Interviewer: The binder covers a patch of loops and strands, largely hydrophobic with some positive charge, on a lipoyl-binding domain-containing protein from Dialister.

The target is: MKNWQKAGLAAAAALLMAMPAEAAEVSQNAVLSGKVTSVVEVNTPVKEGQVLATVDSLVGPVPAVRADTDGVVTKVLVVKGQQINKQDAVAVIETK

The starting helical minibinder is: SAELIRRLERLRAEAVREDPSNGEVVDYIIELARTNPKMADLIQDMLDNGMGADLIAVFRRMLQ

Co-folded model of the target and the binder:
Amino acid sequence: MKNWQKAGLAAAAALLMAMPAEAAEVSQNAVLSGKVTSVVEVNTPVKEGQVLATVDSLVGPVPAVRADTDGVVTKVLVVKGQQINKQDAVAVIETK
Amino acid sequence: SAELIRRLERLRAEAVREDPSNGEVVDYIIELARTNPKMADLIQDMLDNGMGADLIAVFRRMLQ
């Protein structure tokens, strides 16, 4: 009987420690430089691989930022017409 | 560069297996990579980021 009380406390602590990563915010960075031609809006649900921003190029608009994982866009750090460079943070997603 | 051309030839082989019409598109990409340094830099950047499918899609749009 007394051992079940100790096991219950240990199980609850383990569950709490196992869940801290579900609300992580992750920066999504440009892989190409260029002038932004489109960018997603805040609160957009996204899937892994979904285009978040495009830039102008010698061949017209090209994808410059894709979502690394499923989530929701919580911040957008650029506007259409803005010059961005490789590795610039463009959007932040909250993972599920 | 010879390495860029080899990478594009590998892309061509993969792309033709999915859709034979991709061969014409990649041949155009190869020609631009040989003759236009700014275009070669863009092509290199896209390949370095695993954007082979995007590369074919954008150049197919240009050929329309």
């Amino acid at each position: 009987m007394k051992n079940w009380q100790k096991a219950g406390l240990a199980a609850a602590a383990a569950l709490l420690m196992a869940m801290p990563a579900e609300a992580a915010e992750v920066s999504q960075n440009a892989v190409l430089s260029g002038k932004v031609t489109s960018v997603v809006e805040v609160n957009t649900p996204v899937k892994e691989g979904q285009v978040l921003a495009t830039v102008d190029s010698l061949v017209g608009p090209v994808p410059a930022v894709r979502a690394d994982t499923d989530g929701v866009v919580t911040k957008v750090l650029v506007v259409k017409g803005q010059q961005i460079n490789k590795q610039d943070a463009v959007a932040v997603i909250e993972t599920k | 560069s010879a390495e860029l051309i080899r990478r594009l030839e590998r892309l061509r082989a993969e792309a033709v297996r999915e859709d034979p019409s991709n061969g014409e598109v990649v041949d155009y990409i190869i020609e631009l990579a040989r003759t236009n340094p700014k275009m070669a830099d863009l092509i290199q950047d896209m390949l370095d980021n695993g954007m082979g499918a995007d590369l074919i899609a954008v150049f197919r749009r240009m050929l329309q």

Designer: Binder helices 3 and 4 meet the target's loop residues Val31, Leu32, Ser57, Leu58, Val59 and Lys86, and its strand residues Pro61, Val62, Pro63 and Arg66. Every structure and binding effect here is computed, not measured.

Interviewer: Each variant faces the incumbent, the best design so far. How does Leu42→Ser/Asp45→Glu/Phe59→Met fare?

Designer: Binder Leu42 and Phe59 touch target Val59, and Asp45 forms a salt bridge with target Lys86. The combination is expected to hurt badly, leaving no reliable placement on the target. Small, polar serine may remove hydrophobic cover, though its effect isn't isolated.

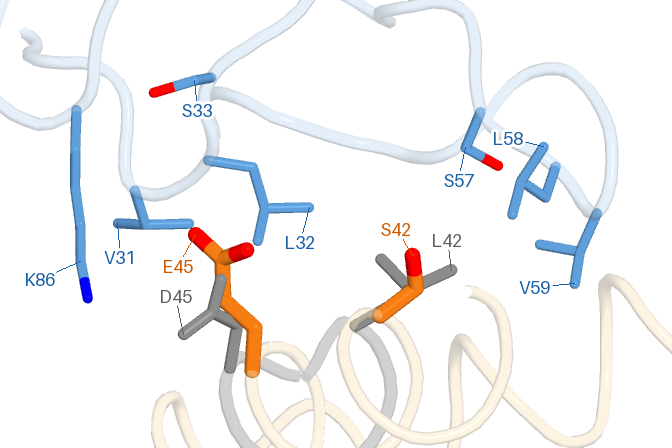
Asp45→Glu and Leu42→Ser, old side chains gray and new orange, with target Leu32, Val59 and Lys86 in blue. Throughout, dashed lines are the polar contacts of just the one model drawn; the text counts only contacts that most of the models share.

Interviewer: What about Glu24→Arg/Val58→Ala?

Designer: Binder Glu24 has no steady contact, while Val58 rests against target Val59 and Val62. This variant is more likely to bind, by the model, and becomes the incumbent. Ala58 keeps target Val59, and binder Met46 now reaches target Val62. A smaller side chain may let the helices settle closer.

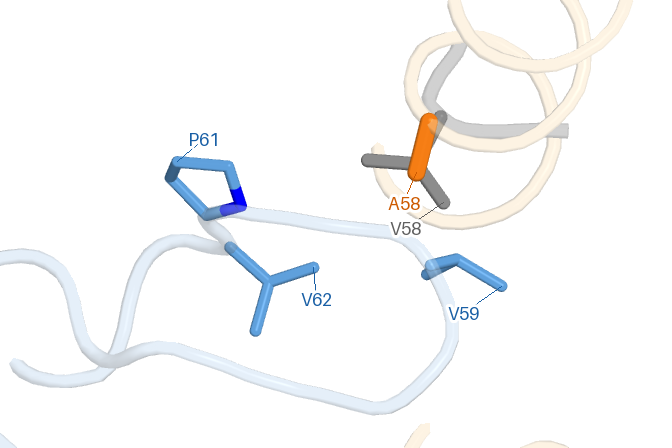
Val58→Ala beside target Val59, Pro61 and Val62.

Interviewer: And Ala2→Pro/Leu42→Phe/Asp45→Glu?

Designer: Binder Ala2 lacks steady contact, Leu42 touches target Ser57 and Val59, and Asp45 meets target Leu32 and Lys86. These mutations are expected to help, and all carry forward. Phe42 adds target Leu58, Glu45 keeps the packing and salt bridge, and binder Met46 loses target Leu32. Either the broader ring or the longer acid might fit better.

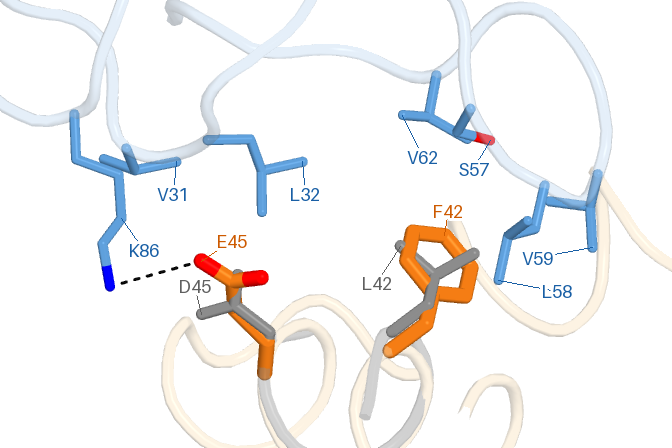
Leu42→Phe and Asp45→Glu with target Leu32, Leu58, Val59 and Lys86.

Interviewer: What does Glu14→Arg/Phe42→Leu do?

Designer: Binder Glu14 has no lasting target partner; Phe42 covers target Ser57, Leu58 and Val59. Predicted binding is about the same, so the incumbent stays. Leu42 gives up target Leu58, suggesting that this contact matters little and either hydrophobic side chain serves.

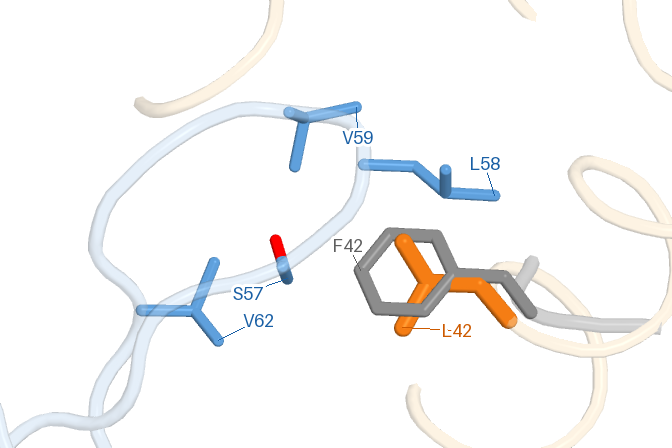
Phe42→Leu against target Ser57, Leu58 and Val59.

Interviewer: Consider Phe42→Arg/Asn49→Val/Asp54→Tyr.

Designer: Binder Phe42 covers that same loop, Asn49 hydrogen-bonds to target Val31's backbone, and Asp54 touches target Pro63 while pairing with target Arg66. By the model, binding is far less likely, with no dependable arrangement. Placing charge on a hydrophobic loop and removing polar partners could both contribute.

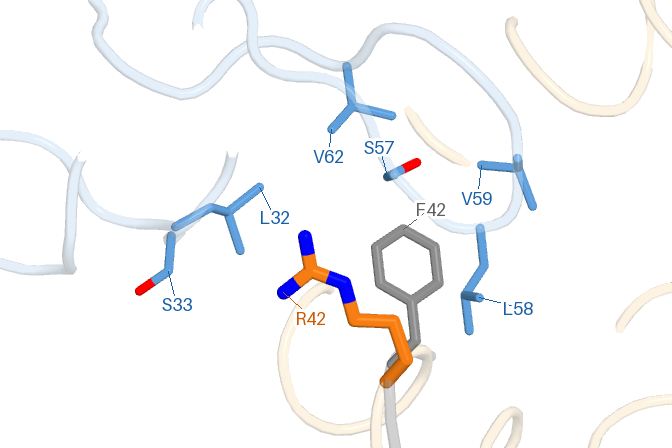
Phe42→Arg overlaid on the earlier pose, near target Ser57, Leu58 and Val59.

Interviewer: And Asn49→Trp/Asp54→Tyr/Phe59→Met?

Designer: The original residues meet target Val31, the Pro63 and Arg66 patch, and Val59, respectively. This set is expected to hurt severely, and no clear complex emerges. Tryptophan may crowd the loop, and tyrosine cannot replace the salt bridge.

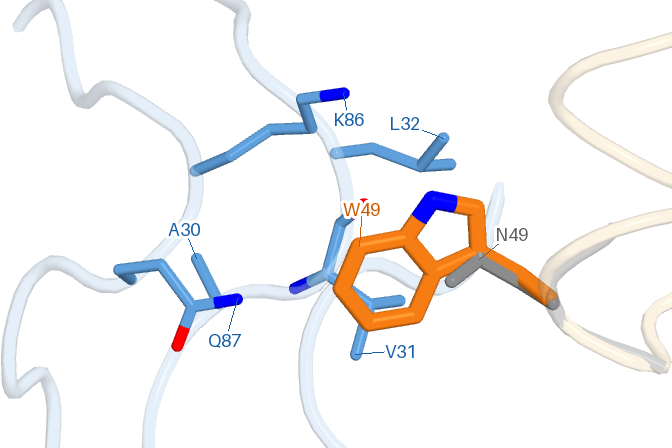
Asn49→Trp superimposed on the earlier pose, beside target Val31, Leu32 and Lys86.

Interviewer: How about Pro2→Ala/Leu32→Gln/Phe59→Leu?

Designer: The binder's Pro2 and Leu32 make no steady contact; its Phe59 touches target Val59. The model makes this variant more likely to bind, and it becomes the incumbent. Binder Leu59 keeps that contact, and binder Leu55 joins it. Leucine may allow snugger packing, though the other mutations could share the credit.

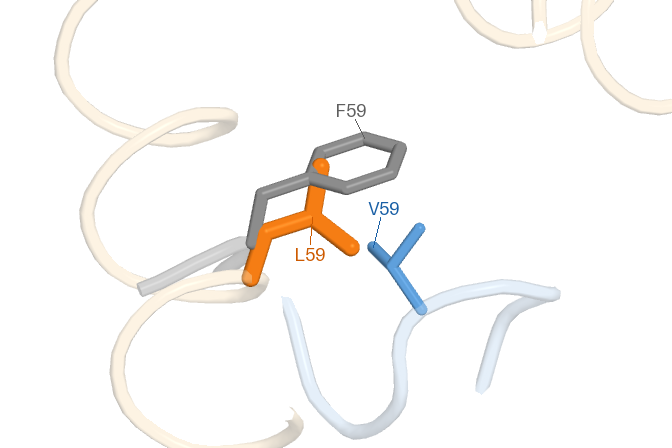
Phe59→Leu next to target Val59.

Interviewer: What happens with Glu45→Ile/Ala58→Leu?

Designer: Binder Glu45 meets target Leu32 and Lys86, and Ala58 sits against target Val59. The pair is expected to hurt greatly, leaving the binder's position uncertain. Isoleucine cannot pair with lysine, and leucine may overfill a tight space.

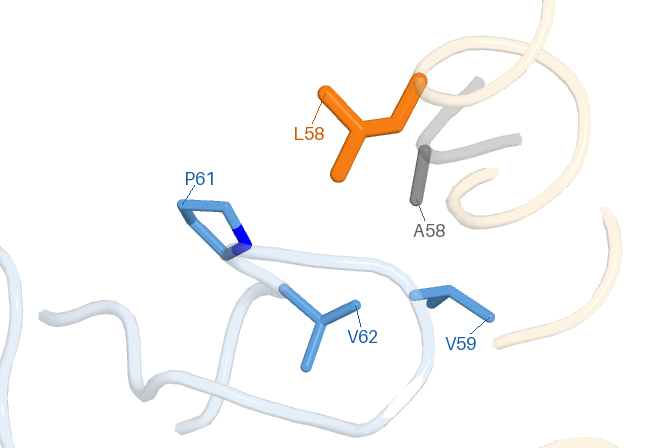
Ala58→Leu laid onto the earlier pose, with target Val59, Pro61 and Val62.

Interviewer: And Met39→Ile/Met46→Leu/Leu55→Met?

Designer: Binder Met39 touches target Leu58 and Val59, Met46 touches target Val62, and Leu55 touches target Val59. This variant is much less likely to bind, by the model, and has no trustworthy placement. All the replacements are hydrophobic, so shape probably matters: branched side chains may not fit where flexible methionine does.

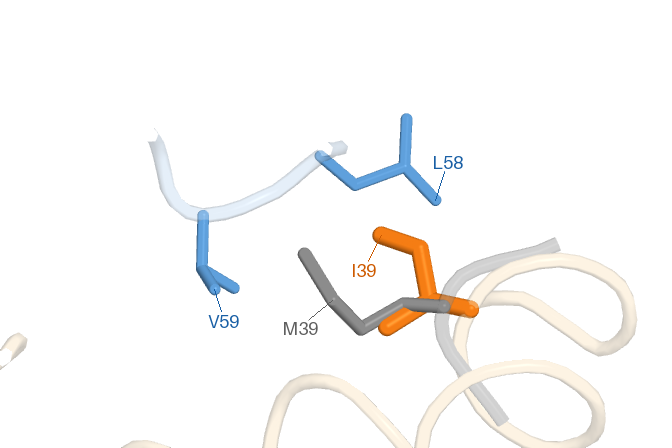
Met39→Ile overlaid on the earlier pose, by target Leu58 and Val59.

Interviewer: Take Lys38→Thr/Asp54→Thr/Ala58→Thr.

Designer: Binder Lys38 only grazes target Leu58, Asp54 meets target Pro63 and Arg66, and Ala58 contacts target Val59. The threonines are expected to hurt badly, with no settled complex. Lost charge at binder position 54 and added bulk at 58 are plausible causes.

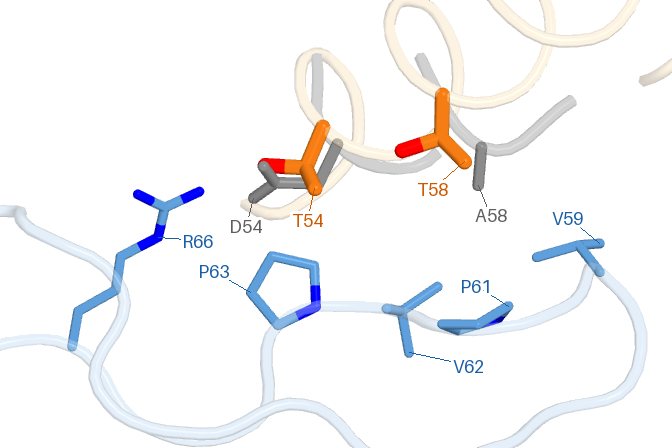
Ala58→Thr and Asp54→Thr on the earlier pose, near target Val59, Pro63 and Arg66.

Interviewer: What of Phe42→Gln/Met51→Val?

Designer: In this incumbent, Phe42 covers target Ser57, Val59 and Val62, while Met51 spans target Leu32 and Pro63. Binding becomes far less likely, by the model, and the new contacts can't be assigned. Glutamine is polar and valine short, so both may thin the hydrophobic cover.

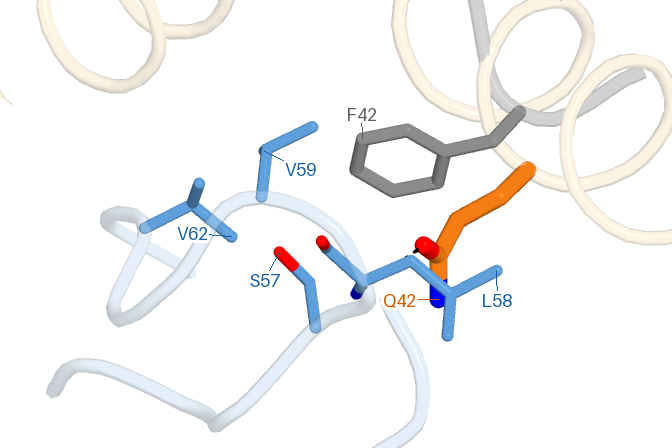
Phe42→Gln beside target Ser57, Val59 and Val62.

Interviewer: And Ala58→Asp/Leu59→Phe?

Designer: Both binder residues lean on target Val59. The change is expected to hurt severely, and the binder finds no convincing position. Earlier incumbents accommodate Phe59, so suspicion falls on aspartate, whose charge would be costly to bury against valine.

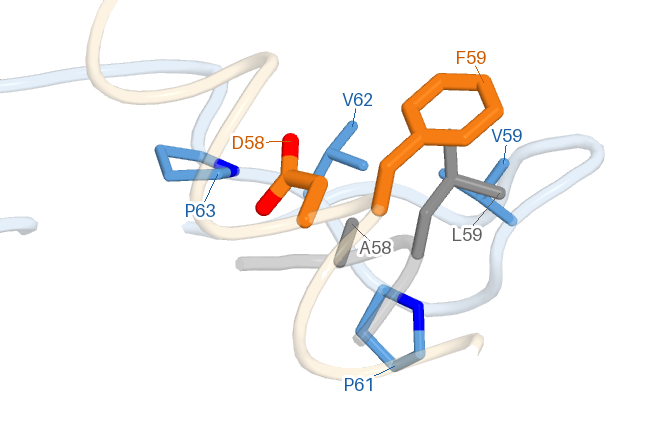
Ala58→Asp and Leu59→Phe with target Val59, Pro61 and Val62.

Interviewer: How does Lys38→Arg/Phe42→Ala/Arg61→Gly compare?

Designer: Binder Lys38 brushes target Leu58, Phe42 covers target Ser57, Val59 and Val62, and Arg61 hydrogen-bonds to target Pro61's backbone. The model rates it much less likely to bind and gives no reliable geometry. Alanine probably leaves a gap, while glycine removes the bonding side chain and may loosen helix 4.

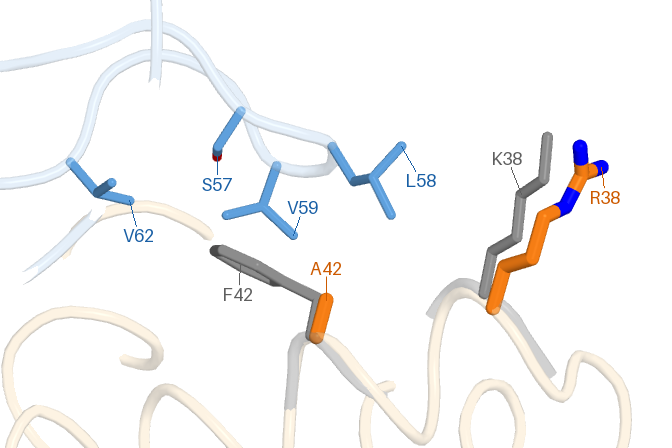
Phe42→Ala and Lys38→Arg superimposed on the earlier pose, near target Leu58 and Val59.

Interviewer: And Asp54→Phe/Ala58→Glu/Arg61→Asp?

Designer: Binder Asp54 pairs with target Arg66, Ala58 touches target Val59, and Arg61 bonds to target Pro61. Together these are expected to hurt greatly, leaving the complex unresolved. Both polar links are probably lost, and glutamate would bring bulk and charge to a hydrophobic spot.

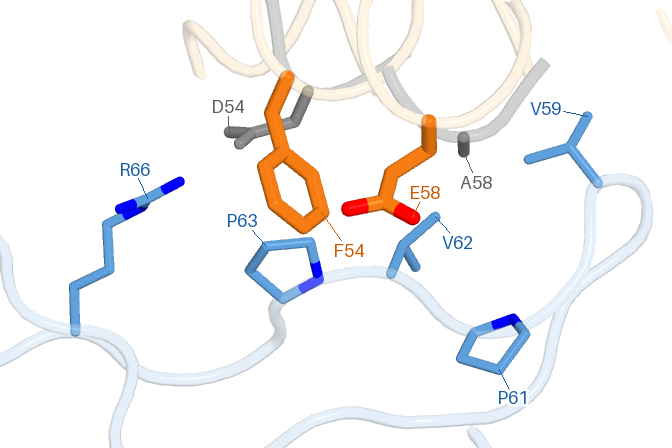
Asp54→Phe and Ala58→Glu laid onto the earlier pose, by target Val59, Pro63 and Arg66.

Interviewer: What about Asp54→Thr/Leu55→Arg?

Designer: Binder Asp54 meets target Pro63 and Arg66; Leu55 lies against target Val59. By the model, this variant is far less likely to bind, with no credible placement. Removing an acid and adding a base may repel target Arg66 and spoil the packing nearby.

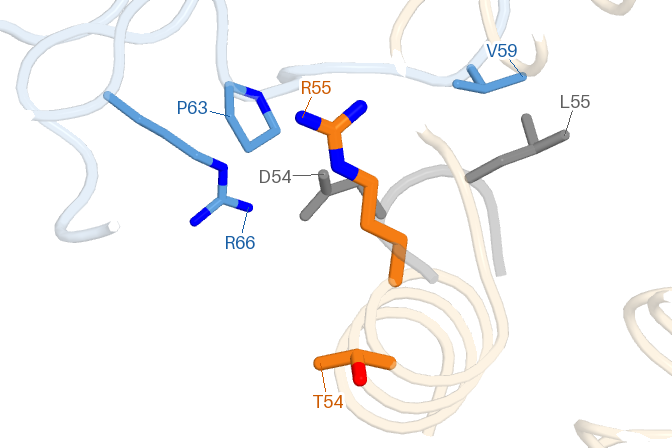
Leu55→Arg and Asp54→Thr overlaid on the earlier pose, with target Val59, Pro63 and Arg66.

Interviewer: Consider Met51→Trp/Asp54→Met/Leu59→Met.

Designer: Binder Met51 spans target Leu32 and Pro63, Asp54 pairs with target Arg66, and Leu59 touches target Val59. These mutations are expected to hurt badly, and no definite interface appears. Tryptophan may be too large, although losing the salt bridge could also explain it.

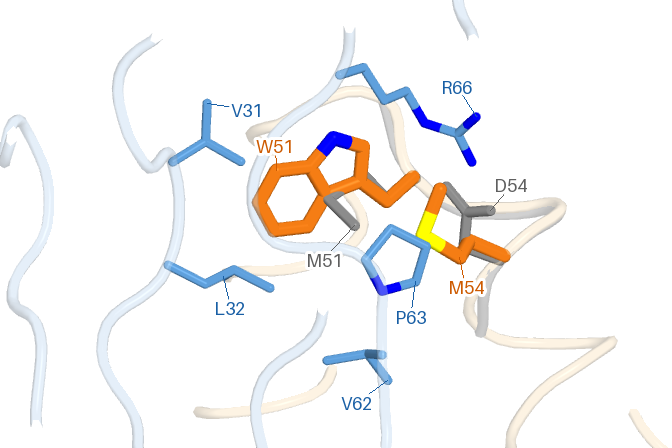
Met51→Trp and Asp54→Met on the earlier pose, beside target Leu32, Pro63 and Arg66.

Interviewer: And Pro20→Asp/Leu59→Phe/Met62→Pro?

Designer: Binder Pro20 has no steady contact, while Leu59 and Met62 touch target Val59. The variant is less likely to bind, by the model, though it still docks. Phe59 retains target Val59, but binder Pro62 and Leu55 lose it, and Met46 loses target Val62. Binder Asn49 and Arg61 gain hydrogen bonds to the backbones of target Val31 and Val59, respectively. Those apparently don't repay the lost packing, which proline may cause by distorting the helix end.

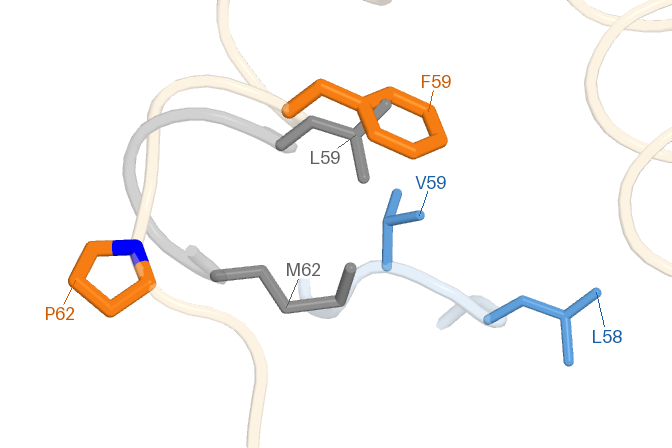
Leu59→Phe and Met62→Pro near target Leu58 and Val59.

Interviewer: What does Phe42→Leu/Glu45→Gln/Ala58→Leu give?

Designer: Binder Phe42 and Ala58 share target Val59, and Glu45 meets target Leu32 and Lys86. It is expected to hurt severely, with no firm docking position. Since Leu42 is tolerated earlier, the neutralized acid or crowding at binder position 58 is the likelier cause.

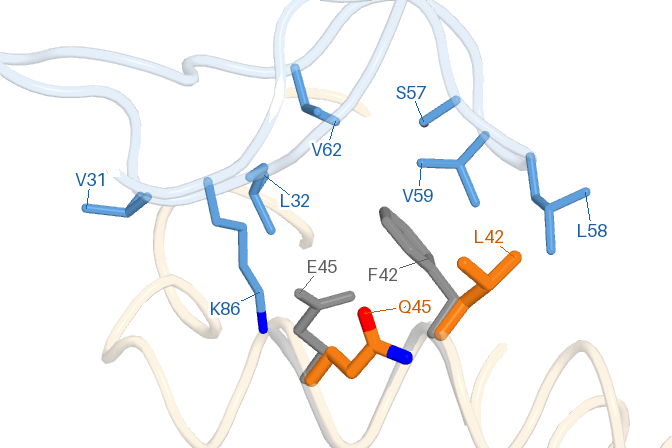
Phe42→Leu and Glu45→Gln superimposed on the earlier pose, with target Leu32, Val59 and Lys86.

Interviewer: And Met39→Tyr/Glu45→Ile?

Designer: Binder Met39 rests on target Leu58 and Val59, while Glu45 pairs with target Lys86. The model finds binding much less likely and cannot place the binder reliably. A rigid ring may fit the loop poorly, and isoleucine cannot form the salt bridge.

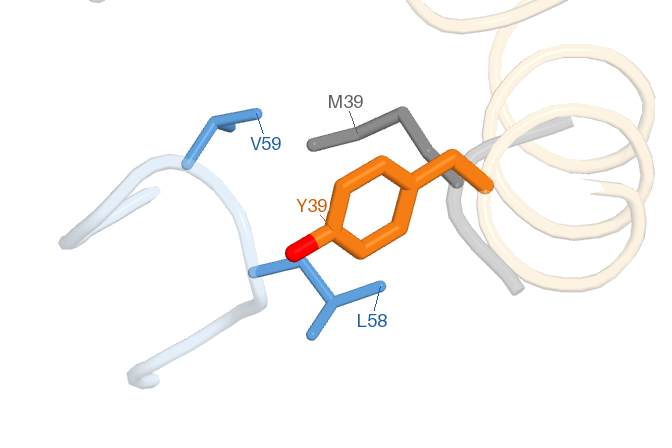
Met39→Tyr laid onto the earlier pose, against target Leu58 and Val59.

Interviewer: Which design ranks best overall?

Designer: The one carrying Glu24→Arg/Leu32→Gln/Leu42→Phe/Asp45→Glu/Val58→Ala/Phe59→Leu. It is far more likely to bind than the start, by the model, and its interface is predicted with confidence.

Its sequence is: SAELIRRLERLRAEAVREDPSNGRVVDYIIEQARTNPKMADFIQEMLDNGMGADLIAALRRMLQ

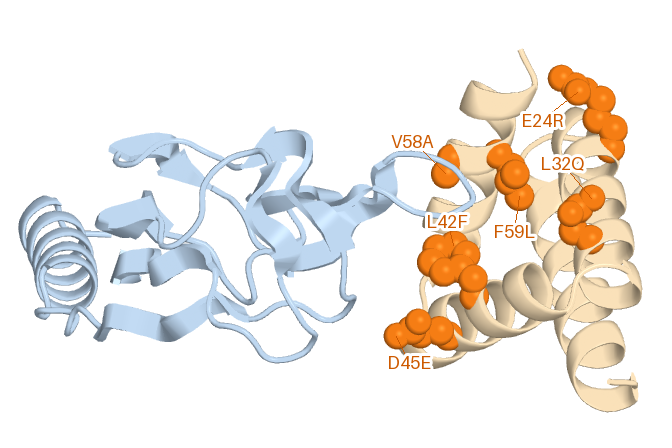
The whole final complex, target pale blue and binder pale orange, with side chains that differ from the start as orange spheres.

Interviewer: So what does this target want from a binder?

Designer: The predictions favor a close hydrophobic enclosure around target Val59, made by binder Met39, Phe42, Leu55, Ala58, Leu59 and Met62. Position 42 appears to take phenylalanine or leucine, while 58 seems best kept small. Binder Met46 extends the cover to target Val62, and Met51 to target Leu32 and Pro63.

Around that core, they favor acids at binder positions 45 and 54, facing target Lys86 and Arg66, with Asn49 against target Val31 and Arg61 bonding to target Pro61's backbone. They disfavor losing either acid, putting polar or charged groups into the enclosure, adding bulk at binder position 58, and placing proline or glycine late in helix 4. Because the mutations come in groups, each of these preferences remains an inference.